The target is small ribosomal subunit protein bS6 from bacteria, and the binder is a nanobody; residues in both are numbered sequentially along the chain shown, not by an antibody scheme.

Target sequence: MAENGRHEYELVYILHPDMDEEGILALNERLGQIVQEQQGEVTTTELWGRRTLAYPIQKHFEGHYVLHRFLLPPEATGEIDRFLRLNENVLRHLMLRLDK

Starting binder sequence: QVQLQESGGGLVQAGGSLRLSCAASGTDLRIMVSGWYRQAPGKERELVASILTARSTKYADSVKGRFTISRDNAKNTVYLQMNSLKPEDTAVYYCAVKPDLEAMLTNRFDYWGQGTQVTVSS

No laboratory binding measurements inform what follows: every structure is a computed model, and every effect on affinity is a prediction.

The first variant carried P99G, a swap in CDR3 of the binder. In the starting design, the first reference, P99 rested against A54 and Y55 of the target. The swap was expected to leave affinity about the same, so the reference kept P99. The modelled G99 retained only a faint contact with A54. Glycine has no side chain to fill that space, yet the lost contact carried no clear predicted cost.

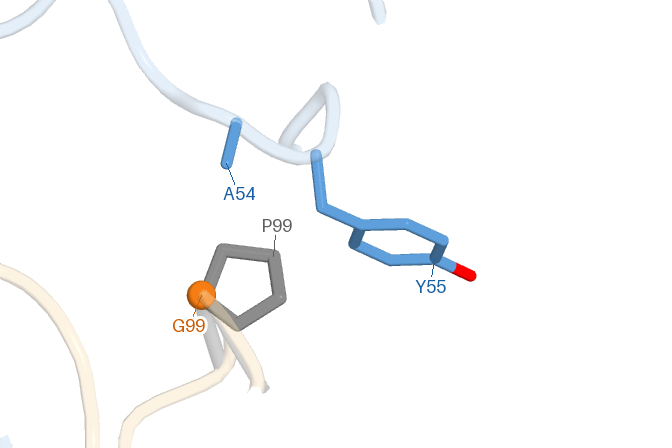
The P99G swap, with the old side chain in gray, the new residue in orange and target residues A54 and Y55 in blue. Dashes in these pictures mark polar contacts in a single prediction; the text follows the consensus of the predictions, so the two can differ.

Next came M104I, also in CDR3. M104 lay against the target's L94 and L96, two greasy strand residues. The variant was expected to reduce affinity, and the reference stayed unchanged. The model did not settle on a reliable placement for I104, so its contacts cannot be read. One possible reason is that isoleucine, shorter and branched, filled this space less well than the flexible methionine.

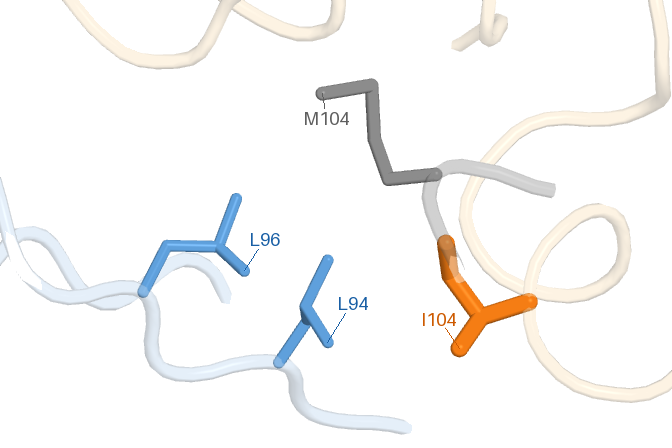
The M104I swap laid onto the earlier design's pose, near target residues L94 and L96.

The following variant combined three swaps: R30Q in CDR1, with A103S and M104I in CDR3. R30 paired with the target's E46 and lay over W48, but its positive charge also sat close to that of the target's R51. A103 had no steady contact, and M104 touched L94 and L96. Together the swaps were expected to enhance affinity, and all three were carried into the new reference. Q30 kept W48 and gained a hydrogen bond to R51, while I104 kept L96 only; nearby, L105 of the binder lost L94. Relief of the like charges at position 30 probably helped, but the three contributions cannot be separated. M104I alone had fared poorly, so its effect may depend on its companions.

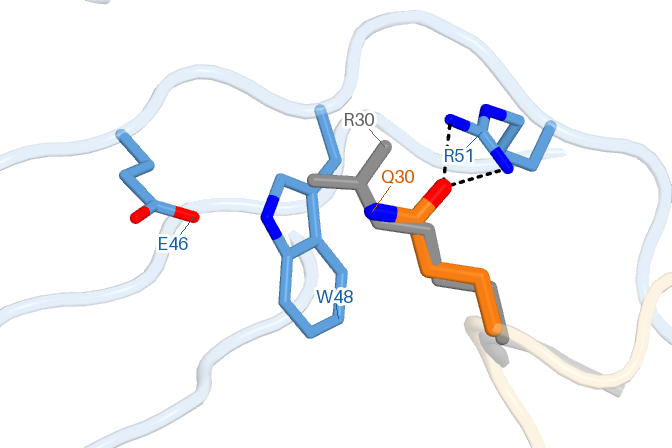
The R30Q swap beside target residues E46, W48 and R51.

L101Y then tested the middle of CDR3. In the updated reference, L101 was buried against V12, I14 and L94 of the target, a wholly nonpolar set. The variant was expected to reduce affinity severely, so L101 stayed. No trustworthy position emerged for Y101. Tyrosine is larger than leucine and carries a polar hydroxyl, and either feature could suit this greasy surface badly.

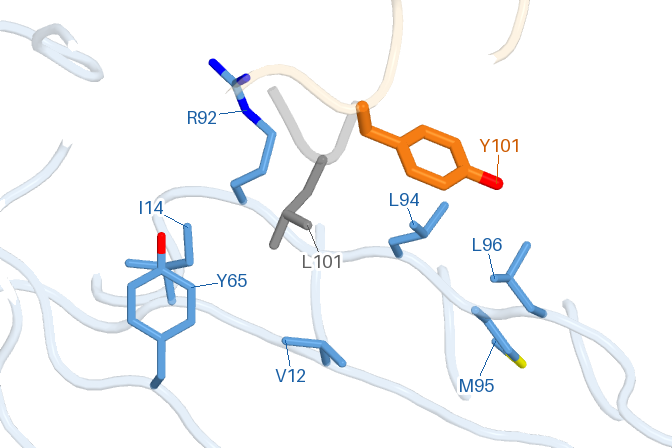
The L101Y swap laid onto the earlier design's pose, around target residues V12, I14, L94 and L96.

Q30R put arginine back at position 30 while keeping S103 and I104. Q30 had been touching W48 and hydrogen bonding to R51. This swap was expected to reduce affinity by a large margin, and Q30 was retained. The new arginine had no dependable modelled placement. Its positive charge near the target's R51 offers a likely reason, although the starting design had accommodated arginine here with E46 as a partner.

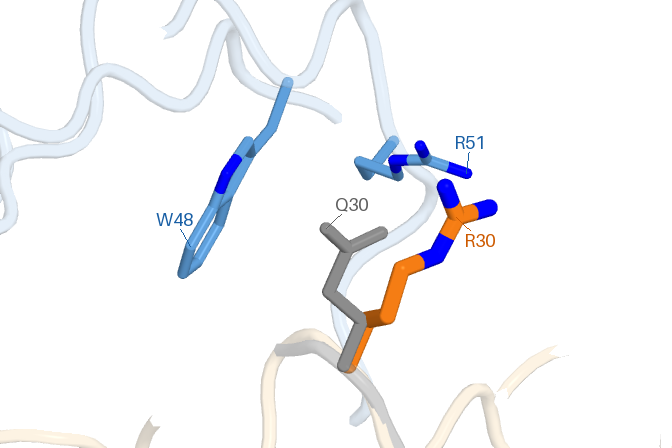
The Q30R swap near target residues W48 and R51.

In CDR2, R55A removed a long, charged side chain. R55 formed a salt bridge with the target's E8 and covered R69 and L98, despite the like charge of R69. The variant was expected to reduce affinity, so R55 remained. A55 touched only L98. Elsewhere, the binder's D100 gained a hydrogen bond and packing with Y55, but this did not offset the change. Losing the charge partner for E8 is the simplest explanation.

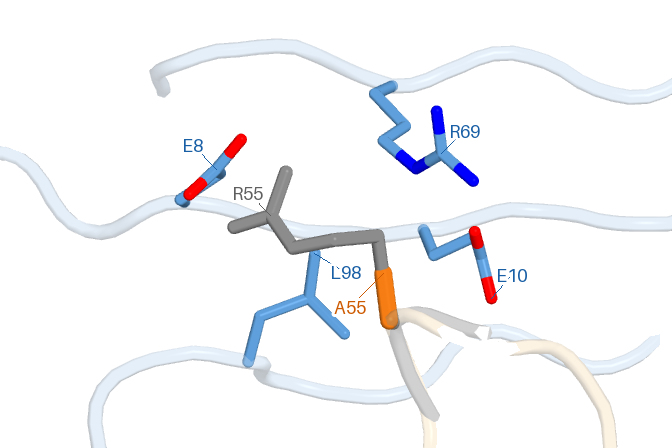
The R55A swap, with target residues E8, E10, R69 and L98.

R55Y offered the same position a large aromatic ring in place of the arginine that bridged to E8 and lay along R69 and L98. It was expected to reduce affinity drastically, and the reference was kept. Where Y55 would sit could not be modelled with confidence. Tyrosine has bulk and a hydroxyl but no positive charge to answer E8, which probably counted against it.

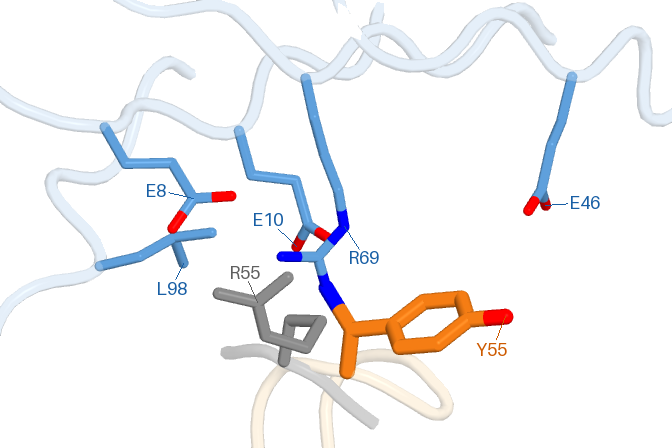
The R55Y swap among target residues E8, E10, E46, R69 and L98.

T53S made a smaller change in CDR2, taking away one methyl group. T53 hydrogen bonded to the target's E10 and also lay against E10 and W48. The variant was expected to reduce affinity, leaving T53 in place. S53 kept the hydrogen bond but lost the packing. The missing methyl, which gave threonine a nonpolar surface to set against W48, is the likely cause.

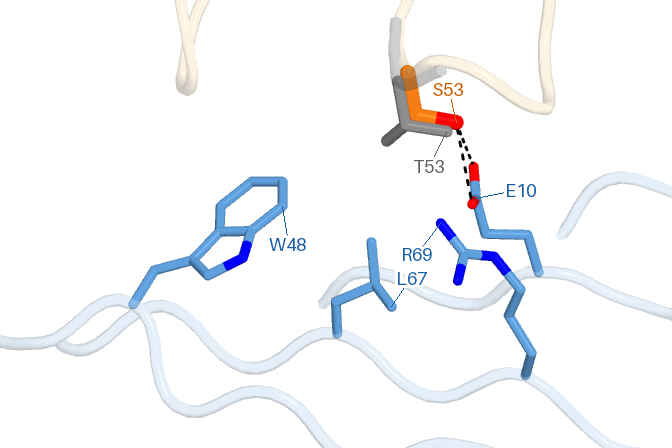
The T53S swap near target residues E10, W48, L67 and R69.

Q30F returned to CDR1, replacing the glutamine that touched W48 and hydrogen bonded to R51 with an aromatic ring. It was expected to reduce affinity heavily, and Q30 stayed. F30 did not find a convincing modelled position. Phenylalanine might have been thought a match for W48, but its side chain cannot hydrogen bond to R51, a plausible reason for the loss.

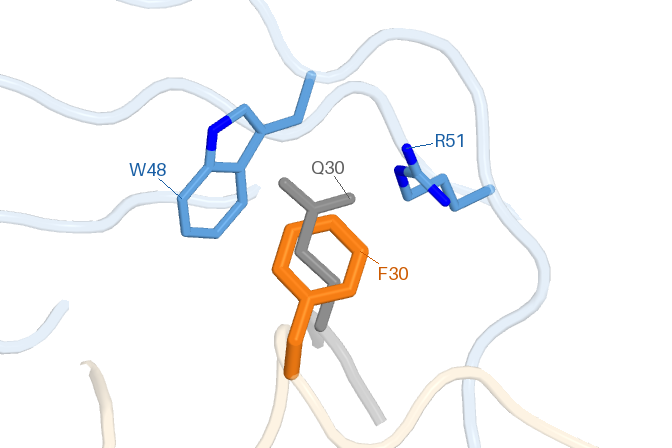
The Q30F swap beside target residues W48 and R51.

R55S put a small polar residue where R55 had its salt bridge to E8 and its contacts with R69 and L98. The swap was expected to reduce affinity greatly, so it was not adopted. S55 could not be placed reliably. Serine is polar but uncharged and much shorter, so it could not replace the arginine's pairing with E8. Why it fared worse than alanine is not clear from the contacts.

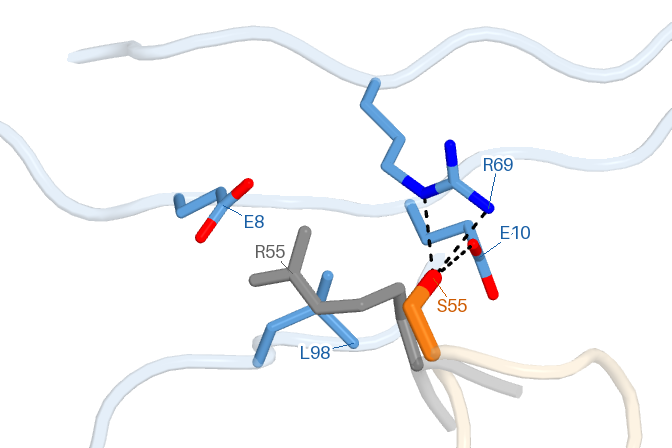
The R55S swap, with target residues E8, E10, R69 and L98.

Q30V tried a compact, nonpolar side chain at the CDR1 position that contacted W48 and hydrogen bonded to R51. Here too the variant was expected to reduce affinity very strongly, and the reference held. V30 lacked a believable modelled placement. As with phenylalanine, valine's side chain cannot form the hydrogen bond to R51, and that may be the main deficit.

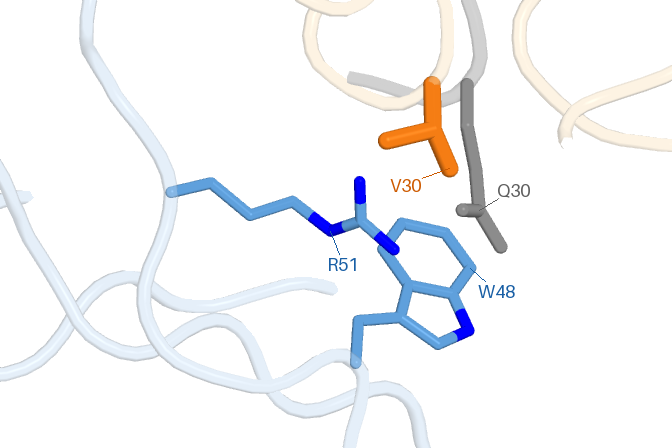
The Q30V swap near target residues W48 and R51.

L101I exchanged one nonpolar CDR3 side chain for another of equal size but different branching. L101 had packed against V12, I14 and L94. The variant was expected to enhance affinity, and I101 joined the reference. I101 held on to V12 and L94, traded I14 for R92, and the binder's L105 regained contact with L94. The branched shape may simply have fitted this patch better.

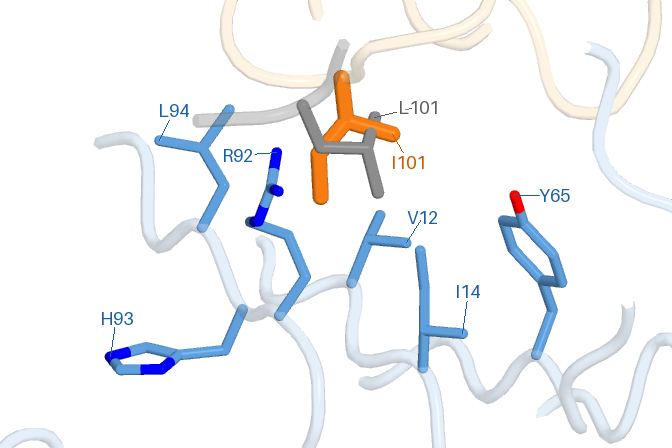
The L101I swap around target residues V12, I14, R92, H93 and L94.

Another triple variant combined D28M in CDR1 with D100G and I101P in CDR3. D28 made a salt bridge with the target's R51, D100 made one with R92, and I101 packed on V12, R92 and L94. The combination was expected to reduce affinity profoundly, and none of it was kept. None of the three new residues had a reliable placement. Removing two negative charges that faced arginines probably hurt, but the share due to each swap is unknown.

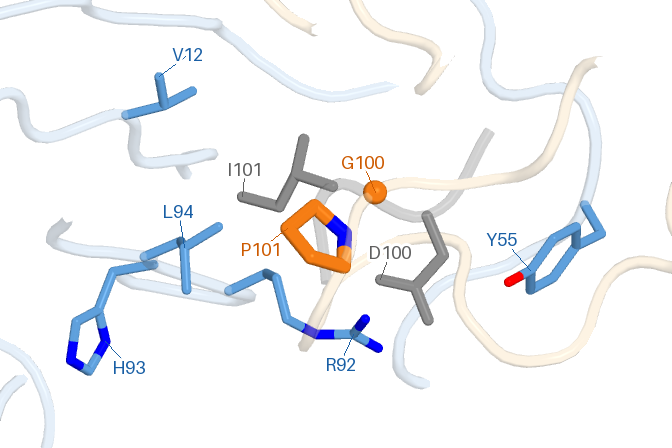
The I101P and D100G swaps laid onto the earlier design's pose, near target residues V12, Y55, R92, H93 and L94.

E102S replaced a CDR3 glutamate that made only slight contact with R92 and L94. The variant was expected to reduce affinity, so E102 was kept. S102 made a faint contact with R92; I101 gained I14, while L105 lost L94. Glutamate's negative charge near the positive R92 may have mattered more than its few contacts suggested.

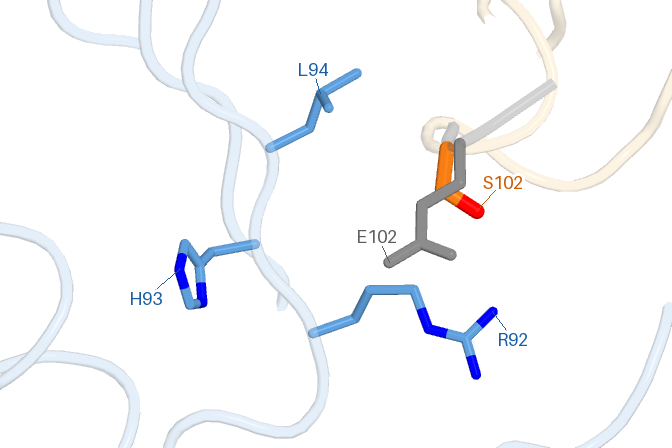
The E102S swap beside target residues R92, H93 and L94.

R55W placed the largest aromatic side chain where R55 bridged to E8 and covered R69 and L98. It was expected to reduce affinity massively, and arginine stayed. W55 had no modelled position worth trusting. Like the other replacements at this site, tryptophan brought no positive charge for E8.

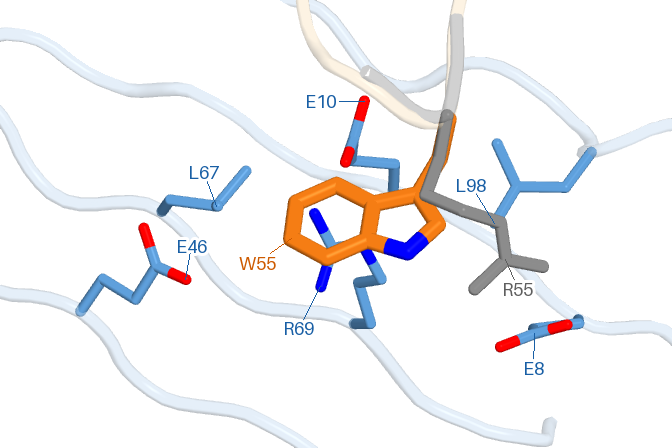
The R55W swap laid onto the earlier design's pose, with target residues E8, E10, E46, R69 and L98.

A further variant joined Q30K, P99D and I101L. At that point Q30 touched W48 and hydrogen bonded to R51, P99 lay on A54 and Y55, and I101 packed on V12, R92 and L94. The set was expected to reduce affinity to a large degree and was rejected whole. The new residues could not be positioned confidently. Lysine again brought positive charge near R51, a possible contributor, but no single swap can be blamed.

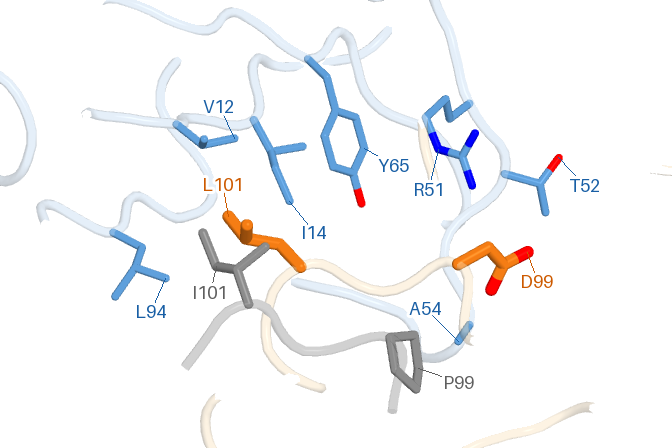
The I101L and P99D swaps among target residues V12, I14, A54, Y65 and L94.

P99G was then tried again, now alongside Q30, I101, S103 and I104. P99 still packed on A54 and Y55. This time the swap was expected to enhance affinity, and G99 entered the reference. It made only faint contact with A54 and Y55, so the contacts do not explain the gain. Glycine's greater flexibility may have let the changed loop settle better.

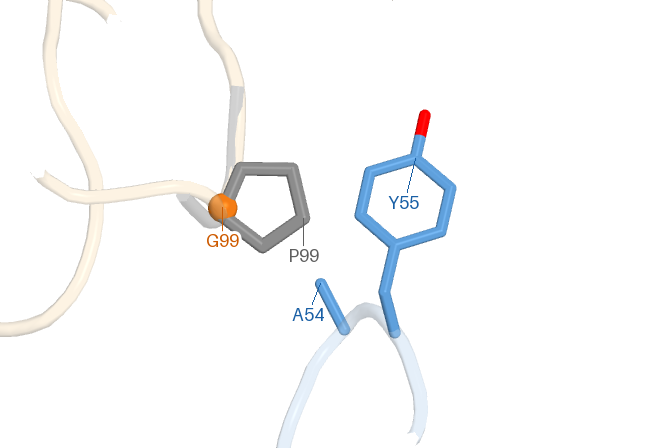
The P99G swap in the updated reference, beside target residues A54 and Y55.

K98S altered the neighboring CDR3 residue, a lysine whose side chain lay against Y55. The variant was expected to enhance affinity, and S98 was carried forward. S98 had no steady contact with the target, so the improvement cannot be traced to a new interaction; removing a long, charged side chain may have eased the loop's fit.

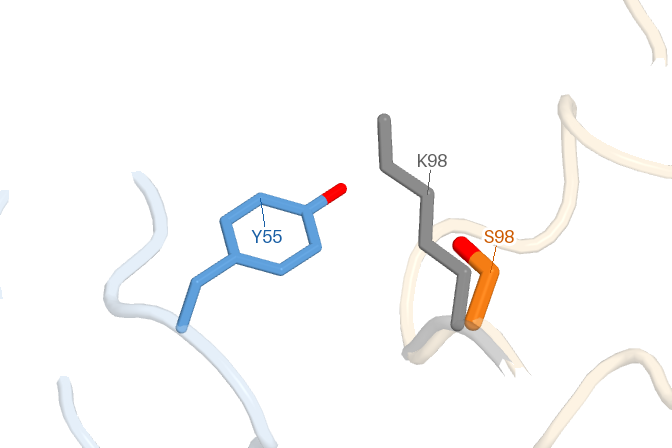
The K98S swap near target residue Y55.

R55G stripped the side chain from position 55, where arginine still paired with E8 and lay over R69 and L98. It was expected to reduce affinity enormously, so R55 stayed. G55 had no credible modelled placement. With no side chain at all, glycine could offer E8 no charge partner.

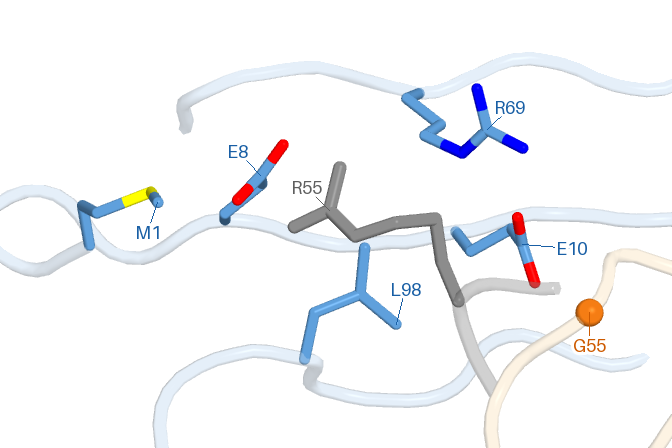
The R55G swap laid onto the earlier design's pose, with target residues M1, E8, E10, R69 and L98.

The best design overall was therefore the one reached with K98S. It carries R30Q, K98S, P99G, L101I, A103S and M104I, its interface is modelled with confidence, and its affinity is predicted to be far higher than the starting design's.

Final binder sequence: QVQLQESGGGLVQAGGSLRLSCAASGTDLQIMVSGWYRQAPGKERELVASILTARSTKYADSVKGRFTISRDNAKNTVYLQMNSLKPEDTAVYYCAVSGDIESILTNRFDYWGQGTQVTVSS

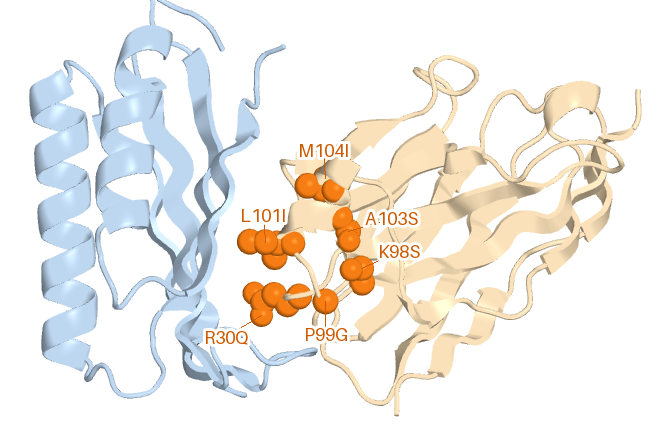
The whole final complex, with the target in pale blue, the binder in pale orange and the side chains that differ from the start as orange spheres.

For this face of bS6, the predictions favor a binder that matches charge at the edges and places nonpolar side chains over the strands. Position 55 most clearly needs arginine, to pair with E8: alanine, serine, glycine, tyrosine and tryptophan were all predicted to weaken binding. Position 30 favors glutamine, which reaches W48 and hydrogen bonds to R51. Once it was in place, arginine, phenylalanine and valine each looked much poorer, as did lysine within a combination.

At position 53, threonine is preferred over serine, keeping both the hydrogen bond to E10 and the packing on W48. Position 101 wants a compact nonpolar side chain against V12 and L94; isoleucine was favored over leucine, and tyrosine is best avoided. Acidic residues suit the arginines: E102 near R92 has support from its own swap, whereas D28 facing R51 and D100 facing R92 were tested only in combination.

Context matters too. Isoleucine at 104 looked unfavorable alone but was acceptable within a favorable set, and glycine at 99 became helpful only after other changes. Together with serine at 98, that glycine suggests that this stretch of CDR3 gains little from bulk against Y55, though the contacts leave the reason open.